The starting design was an 89-residue minibinder with three helices and a C-terminal strand. Its target was a TubC N-terminal docking domain-containing protein from Caldalkalibacillus.

Target sequence: MPDVADIIQQYTHMGYVLKTDGFRLGVPKQMPREQAELLFQHKREVIAHLCDRQAKQAGFVIGVPGEIYFATVRRAIGYEMTVYMERQETTWQVWRETYTKGKPTATKDIYKGTSFTTALQKAIRYIQAVRR

Starting design: MRKSLREMSPEARKIFRRLAEGGGPSSFIRRAIREIRRVIESGNADDEAKETARELLLFVLKIEEEEEEEEDNKVFIPRSDDYYVFFFK

In silico complex, binder last:
């Protein structure tokens, strides 16, 4: 079975830029049909790899490839916050939970939308705002 | 449909984070199943810990089940510009 990461690296080296919103895979029209068909035979794995790469570069931990990412911010002893990105049926949901010693955990919605890239940007901005 | 991670107990989410941080992404689901079953079968874990492990196991198994189903049948939907949007046939 071909390694999806190697296939994507090969096509990127050839100058083809792949895109995804986390649900669909976009390939350049210039890509030869045979190569495009190979990518679509592994569509789920390709989408997951593209999303994983972006999330990891932004400092997120990969939970479930292509589906769940998180980043933890520790603000003080006995207090931390984790921001999650979770793929649902038709949307990406971004939410956070806070842990405070001696208190129940609390959650809050941050963002809900159809694009992975937008969801990731919203998650990053929220973390940046909390750290300031 | 899969239960959201948000709907799980805070304890289950903590275990999820620990498992994700401890291994590579490609092995997460299989490794998580193995570790959770070990906790459930342990004589040393209390009832609350076993219940939390069961909750997380059901979550992980649901993800695996949905991944198998999604390998099928999506309609090709072309996009404009310089890109095609392709599905498995």
């Amino acid at each position: 079975m071909p390694d999806v990461a190697d296939i994507i690296q090969q096509y990127t080296h050839m100058g083809y830029v792949l895109k995804t919103d986390g649900f669909r895979l976009g390939v350049p029209k210039q890509m030869p049909r045979e190569q495009a068909e190979l990518l679509f035979q592994h569509k789920r794995e390709v989408i997951a790899h593209l999303c994983d790469r972006q999330a990891k570069q932004a400092g997120f931990v990969i939970g479930v490839p292509g589906e769940i990412y998180f980043a933890t911010v520790r603000r003080a002893i006995g207090y931390e916050m984790t921001v999650y990105m979770e793929r649902q049926e038709t949307t990406w949901q971004v939410w956070r939970e806070t842990y405070t010693k001696g208190k129940p955990t609390a959650t809050k919605d941050i963002y809900k939308g159809t694009s992975f890239t937008t969801a990731l940007q919203k998650a990053i901005r929220y973390i940046q705002a909390v750290r300031r | 449909m899969r239960k959201s991670l948000r709907e799980m107990s805070p304890e289950a989410r903590k275990i999820f984070r620990r498992l994700a941080e401890g291994g590579g992404p490609s092995s997460f689901i299989r490794r998580a199943i193995r570790e959770i079953r070990r906790v459930i079968e342990s004589g040393n874990a209390d009832d609350e810990a076993k219940e939390t492990a069961r909750e997380l196991l059901l979550f992980v198994l649901k993800i695996e089940e949905e991944e198998e189903e999604e390998e099928d049948n999506k309609v090709f939907i072309p996009r404009s510009d310089d890109y095609y949007v392709f599905f498995f046939k």

The binder's N-terminal loop and first helix lay across a target sheet. There, binder Leu5 and Phe16 met target Ile68, while binder Arg6 formed a salt bridge with target Asp109, and binder Arg13 and Arg17 did so with target Glu97. The third helix offered Glu67 and Glu70 to target Arg44. At a separate patch, the binder's C-terminal strand and the loop before it made backbone hydrogen bonds with target Leu25, Val27 and Lys29.

All structures and outcomes described here are computed predictions, and none was checked by experiment. Each step mutated the best design so far, the incumbent, and was compared with it.

## Step 1: F59S+D81Y+F86I

When F59S+D81Y+F86I was introduced, predicted binding declined. Binder Phe59 had rested against target Ile68, which the small, polar serine did not reach. Tyr81 lost the backbone bond to target Lys29, and Ile86 merely grazed target Val27, whereas Phe86 had paired with target Leu25 and touched Phe40. The whole binder shifted, and no single loss could be blamed. The starting design remained the incumbent.

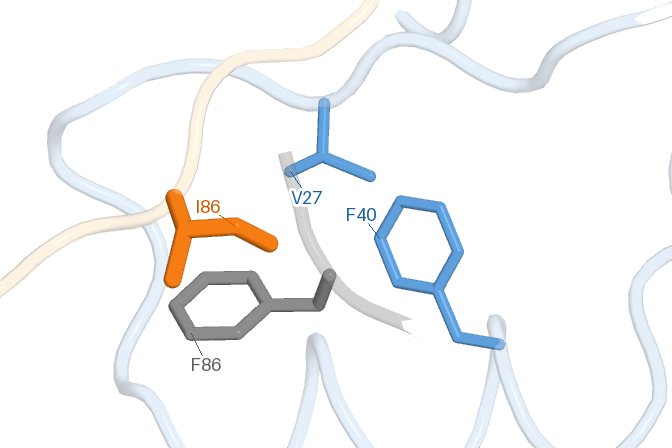
F86I near target Val27 and Phe40, with the old binder overlaid on the new pose (old side chain gray, new orange, target residues blue). The close-ups each come from a single predicted structure, whose polar contacts are dashed; some don't hold up in repeat predictions, and the text doesn't count them.

## Step 2: Y83I+F88M

The Y83I+F88M variant's predicted engagement with the target remained steady. Binder Tyr83 had hydrogen-bonded to the backbone of target Val17 and lain against Lys19 and Gly26 to Pro28. Ile83 instead paired with the backbone of target Lys29, and binder Val85 paired with target Val27, which may have compensated. Met88 lost only a faint contact with target Lys43. Neither mutation was kept.

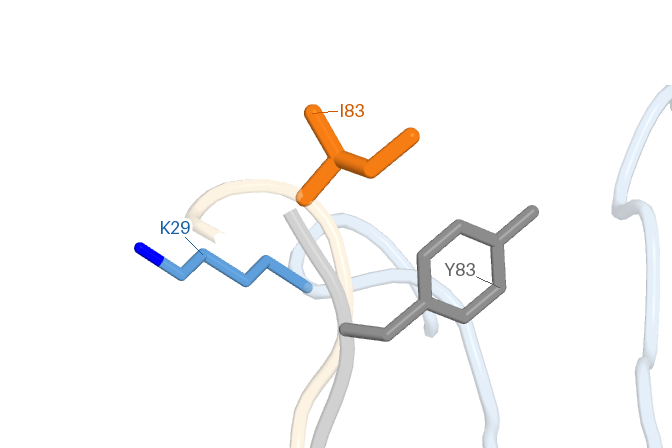
Y83I beside target Lys29, with the old binder overlaid on the new pose.

## Step 3: F16Y+R79F

In silico, F16Y+R79F looked like a downgrade. Binder Phe16 had nestled among target Gly63, Val64, Ile68 and Phe70. Tyr16 hydrogen-bonded to the Gly63 backbone but left the other residues, suggesting that a hydroxyl suited this nonpolar patch poorly. Binder Phe79 gained contact with target Lys29, but the pair was dropped.

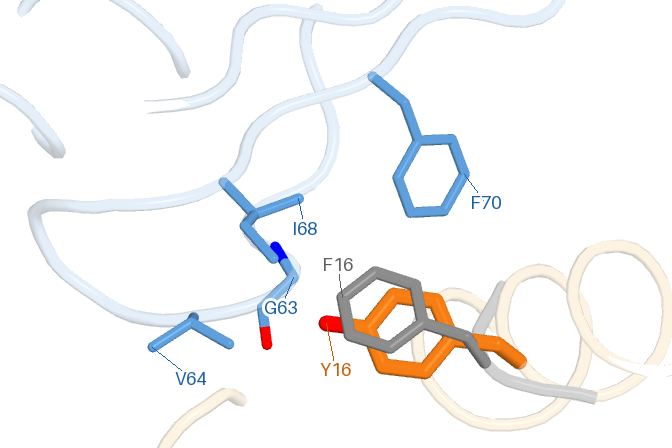
F16Y among target Gly63, Val64, Ile68 and Phe70.

## Step 4: V85E+F86Y

With V85E+F86Y, the binder was predicted to hold the target about as tightly. Binder position 85 moved from target Arg24 to Pro28 and Lys29, where the glutamate hydrogen-bonded to the Lys29 backbone. Tyr86 lost the pairing with target Leu25 and only brushed Phe40. Gain and loss may have cancelled, and the incumbent stayed.

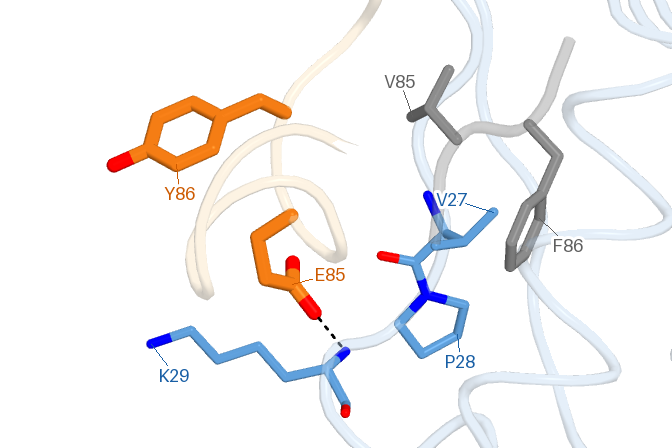
V85E and F86Y near target Val27, Pro28 and Lys29, with the old binder overlaid.

## Step 5: E21V+D81E

Here E21V+D81E kept computed binding steady. Binder Val21 touched target Val61 and Phe70 just as Glu21 had, so that contact probably depended on side-chain carbons more than on charge. Binder Glu81 lost the backbone bond to target Lys29 with no evident net cost. The mutations were not carried forward.

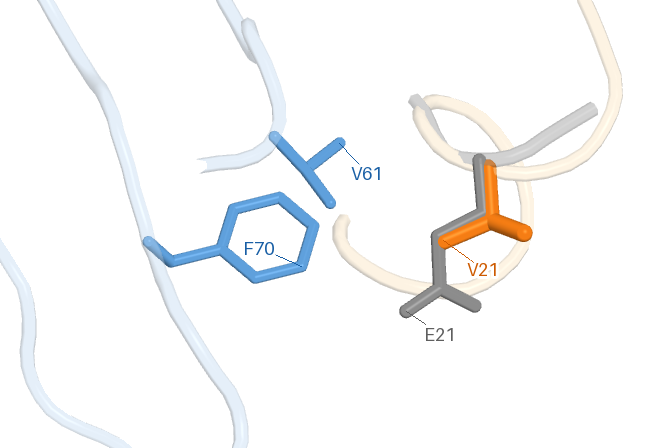
E21V against target Val61 and Phe70.

## Step 6: L5Y+D82S+F87M

According to the model, L5Y+D82S+F87M compromised binding. Binder Tyr5 kept leucine's contacts with target Ile68, Tyr84 and Glu86 and also reached Trp95. However, the binder shifted, and its Ser4 and Arg6 lost their hydrogen bonds to target Glu86 and Thr107, respectively. Ser82 gave up the pairing with target Lys29, and Met87 held no stable contact. The variant was discarded.

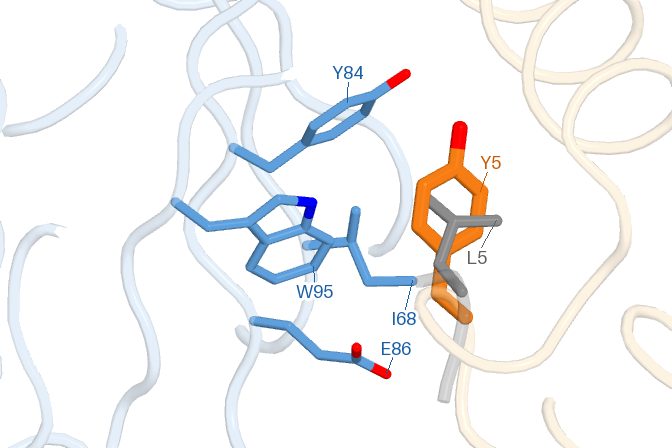
L5Y with target Ile68, Tyr84, Glu86 and Trp95.

## Step 7: G24Q+F86W+F87V

When G24Q+F86W+F87V was introduced, predicted binding improved. Binder Val87 took over the pairing with target Leu25 and the Phe40 contact from position 86, implying that the strand had slid by one residue. Trp86 spread its broad ring over target Lys19, Arg24, Leu25 and Gly26. Valine favors strands, and aromatic rings sit well on long basic side chains, so both may have helped. Binder Gln24 made no lasting contact. This variant became the incumbent.

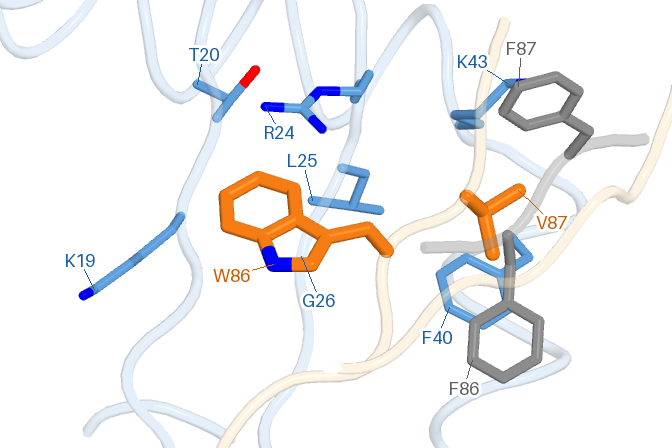
F86W and F87V near target Lys19, Arg24, Leu25 and Phe40, with the old binder overlaid.

## Step 8: V60L+Y83E

The V60L+Y83E variant's predicted engagement intensified. Binder Leu60, like the valine before it, stayed off the target, and Glu83 kept the backbone pairing with target Lys29 that Tyr83 had by then adopted. Elsewhere, binder Phe28, Ile29 and Val85 gained contact with target Gly63, Val64 and Phe40, respectively. An acid near a lysine is plausibly favorable, but the mutated residues' contacts did not explain the gain. Both mutations joined the incumbent.

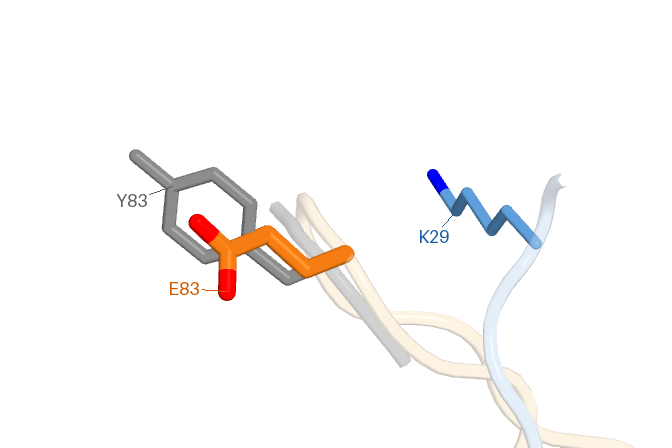
Y83E beside target Lys29.

## Step 9: P25Y+V87E

In silico, P25Y+V87E looked like a severe downgrade. Binder Tyr25 touched target Ile62 as the proline had. Glu87 formed a salt bridge with target Lys43 but gave up valine's pairing with Leu25 and its Phe40 contact. A charge was probably a poor exchange at this partly nonpolar site, although removing the proline may also have mattered. The incumbent stood.

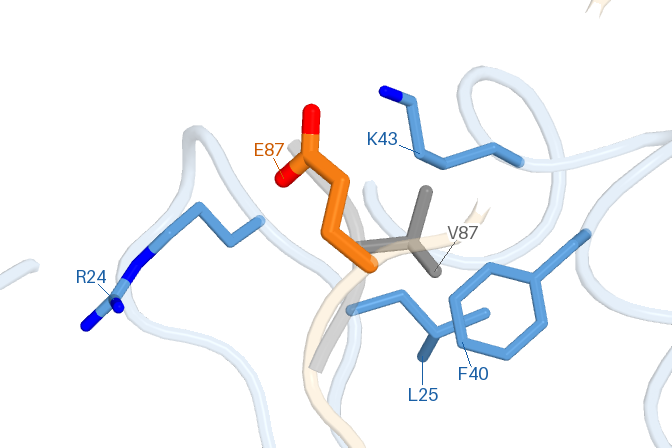
V87E with target Arg24, Leu25, Phe40 and Lys43.

## Step 10: R6V+K74I

With R6V+K74I, the binder was predicted to bind far less tightly, and it could not be placed reliably on the target. Binder Arg6 had lain against target Trp95, hydrogen-bonded to Thr107 and formed a salt bridge with Asp109. Valine lacks both the reach and the charge for this role. Binder Lys74 had made no stable contact, making Arg6 the likelier cause. Both mutations were rejected.

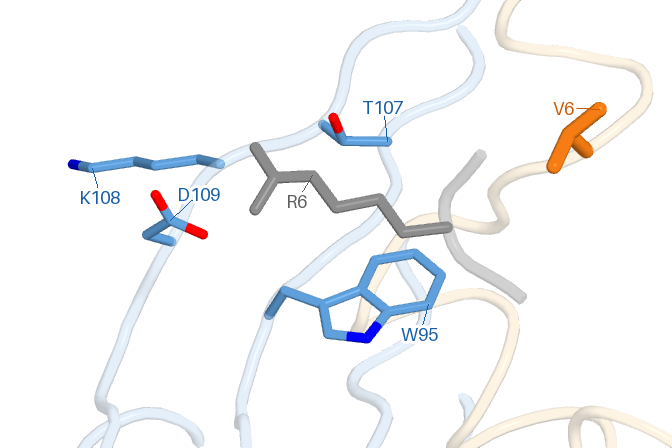
R6V near target Trp95, Thr107 and Asp109, with the variant overlaid on the earlier pose.

## Step 11: E71R+K89I

Here E71R+K89I raised computed binding. Binder Lys89 had paired with the backbone of target Phe23 but sat close to the like charge of target Arg87. Ile89 kept the pairing and settled against target Phe23 and Ile47, apparently trading repulsion for hydrophobic contact. Binder position 71 stayed off the target, though an indirect effect was possible. The pair entered the incumbent.

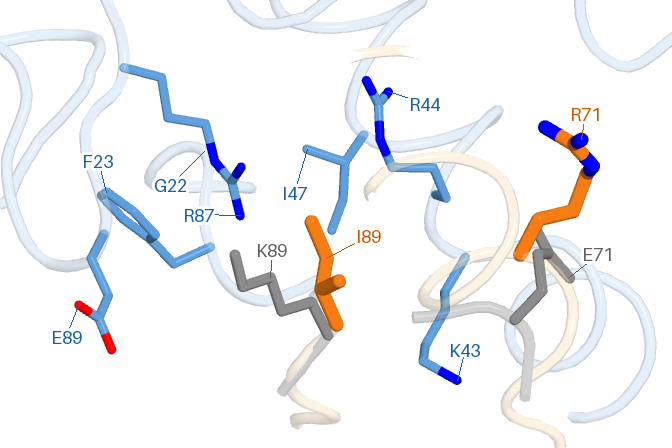
K89I and E71R, with target Phe23, Arg44, Ile47 and Arg87.

## Step 12: A32L+E67Q+D82P

According to the model, A32L+E67Q+D82P badly compromised binding. Binder Gln67 replaced an unfavorable approach to target Glu67 with a hydrogen bond, but lost the salt bridge to target Arg44. Binder Leu32 skimmed target Gly63, and Pro82, like the aspartate, hardly met target Lys29. The second helix lost contacts with target Ile62, Gly63 and Val64, perhaps displaced by the larger leucine. Nothing was retained.

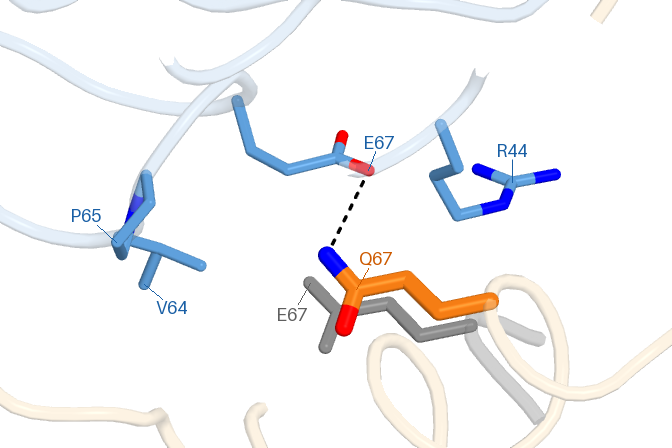
E67Q near target Arg44, Val64, Pro65 and Glu67.

## Step 13: S4T+A32L

When S4T+A32L was introduced, predicted binding fell sharply. Binder Thr4 lost serine's hydrogen bond to target Glu86. Leu32 made no lasting target contact, but nearby binder Ile29 came away from target Val64. Both A32L variants thus loosened the second helix's contacts, hinting that position 32 needed to stay small, though neither isolated the mutation. The incumbent was unchanged.

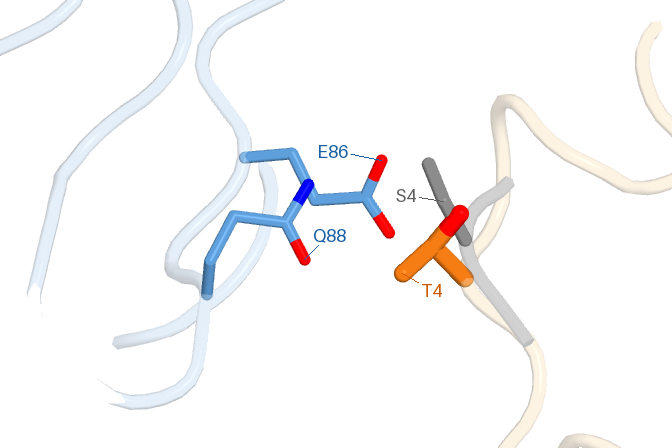
S4T beside target Glu86 and Gln88.

## Step 14: L5Y+I63H

The L5Y+I63H variant's predicted engagement faded greatly. Binder His63 still touched target Val64, though with a more polar side chain. Tyr5 again reached target Trp95 and now hydrogen-bonded to target Tyr84. As in step 6, binder Ser4 and Arg6 lost their bonds to target Glu86 and Thr107, and binder Arg2 also lost its salt bridge with target Glu67. The bulky ring probably disturbed the loop. The pair was set aside.

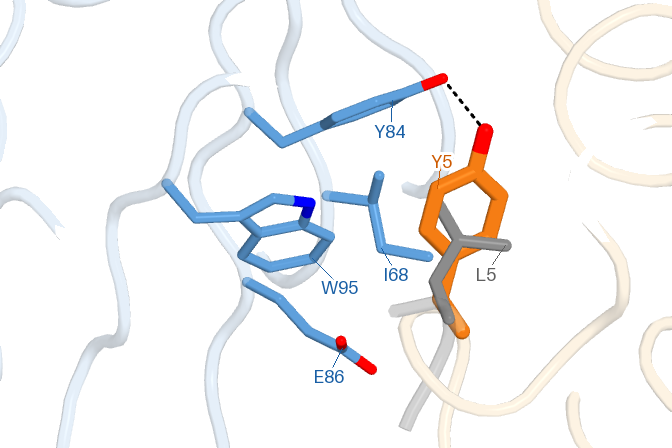
L5Y among target Ile68, Tyr84, Glu86 and Trp95.

## Step 15: R17M+V87I

In silico, R17M+V87I looked like a major downgrade. Binder Met17 lay against target Phe70, Thr82, Tyr84 and Tyr99, but could not reproduce arginine's salt bridges with Glu80 and Glu97 or its hydrogen bond to Tyr84. Binder Ile87 kept valine's contacts, so the missing charge was the more plausible cause, although extra bulk at 87 was not excluded. Neither mutation was adopted.

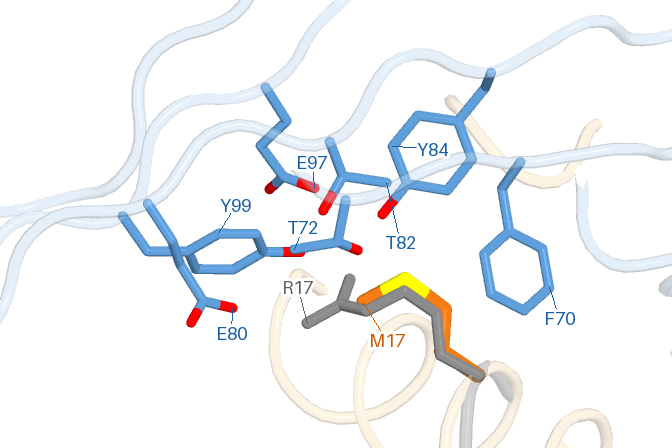
R17M with target Phe70, Glu80, Tyr84, Glu97 and Tyr99.

## Step 16: S27I+V87A

With S27I+V87A, the binder was expected to bind much less tightly. Binder Ala87 kept the pairing with target Leu25 and touched Phe40, but no longer reached Lys43. Binder Ile27 stayed off the target, while its neighbor Phe28 lost target Val64. Alanine's smaller size and weaker strand preference may have contributed, but the local changes only partly explained so large a drop. The incumbent remained.

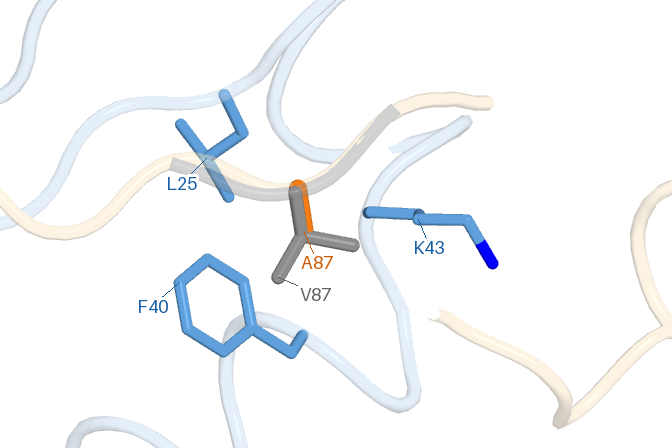
V87A near target Leu25, Phe40 and Lys43.

## Step 17: E21S+F88L+I89N

Here E21S+F88L+I89N lowered computed binding. The short binder Ser21 scarcely reached target Val61 and Phe70, which both glutamate and valine had contacted. Leu88 kept target Arg24 and added Phe23. Asn89 lost the pairing with target Phe23 and the Ile47 contact, consistent with a site that preferred a nonpolar residue. The variant was dropped.

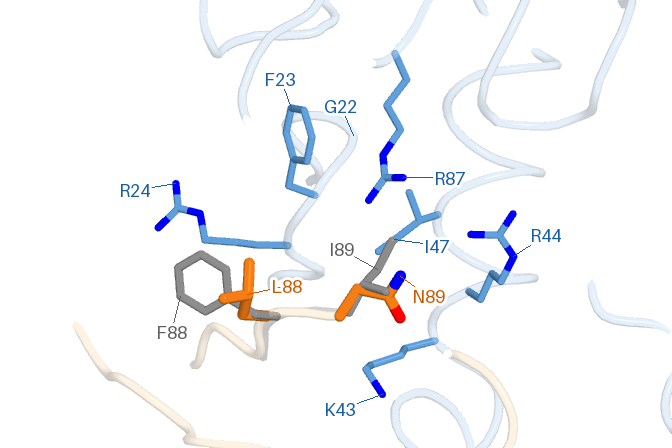
I89N and F88L near target Phe23, Arg24, Lys43 and Ile47.

## Step 18: R6H+I89T

According to the model, R6H+I89T severely compromised binding. Binder His6 still touched target Trp95 and hydrogen-bonded to Gln93 and Asp109, but lacked arginine's salt bridge and its bond to Thr107. Binder Thr89, like asparagine, lost the target Phe23 pairing and the Ile47 contact. The binder shifted, and either mutation could have been responsible. The incumbent was retained.

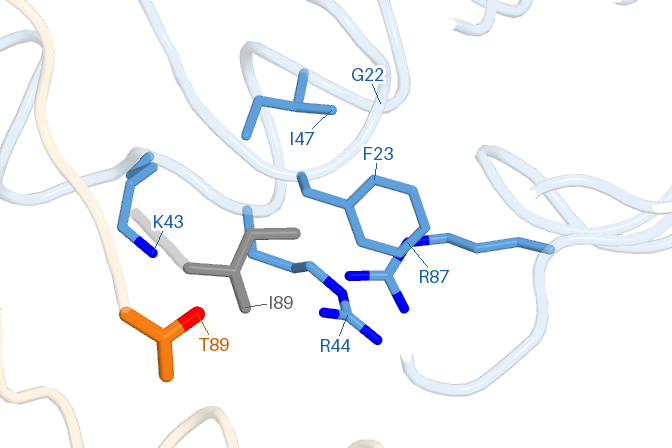
I89T near target Phe23, Lys43, Ile47 and Arg87.

## The resulting design

The best design came from step 11 and carried G24Q+V60L+E71R+Y83E+F86W+F87V+K89I. Its interface was modelled with confidence, and its predicted binding was far better than that of the starting design.

Final sequence: MRKSLREMSPEARKIFRRLAEGGQPSSFIRRAIREIRRVIESGNADDEAKETARELLLFLLKIEEEEEEERDNKVFIPRSDDEYVWVFI

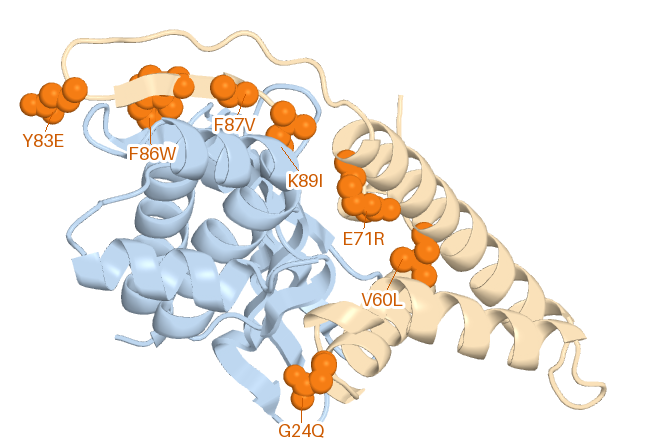
The final complex, with the target pale blue, the binder pale orange and side chains that differ from the start as orange spheres.

Because mutations always came in groups, the preferences at individual positions are inferences. On the target sheet, the predictions favored long, positive side chains at binder positions 6, 13 and 17, facing target Asp109, Glu97 and Glu80. They also favored Ser4 beside target Glu86, leucine at 5, phenylalanine at 16 and enough side-chain carbon at 21 to reach target Val61 and Phe70. Nonpolar binder residues 28, 29, 59 and 63 covered target Val64 and Ile68, while acids at 67 and 70 met target Arg44.

Along the target strand from Phe23 to Lys29, the predictions favored backbone pairing through binder positions 83, 85, 87 and 89. The preferred side chains were a broad aromatic at 86, valine at 87 against target Phe40, and isoleucine at 89 against target Phe23 and Ile47. They argued against replacing Arg6 or Arg17, adding bulk at 5 or 32, adding a hydroxyl at 16, or placing a charge at 87 or a polar residue at 89, even when the substitution made a new contact of its own.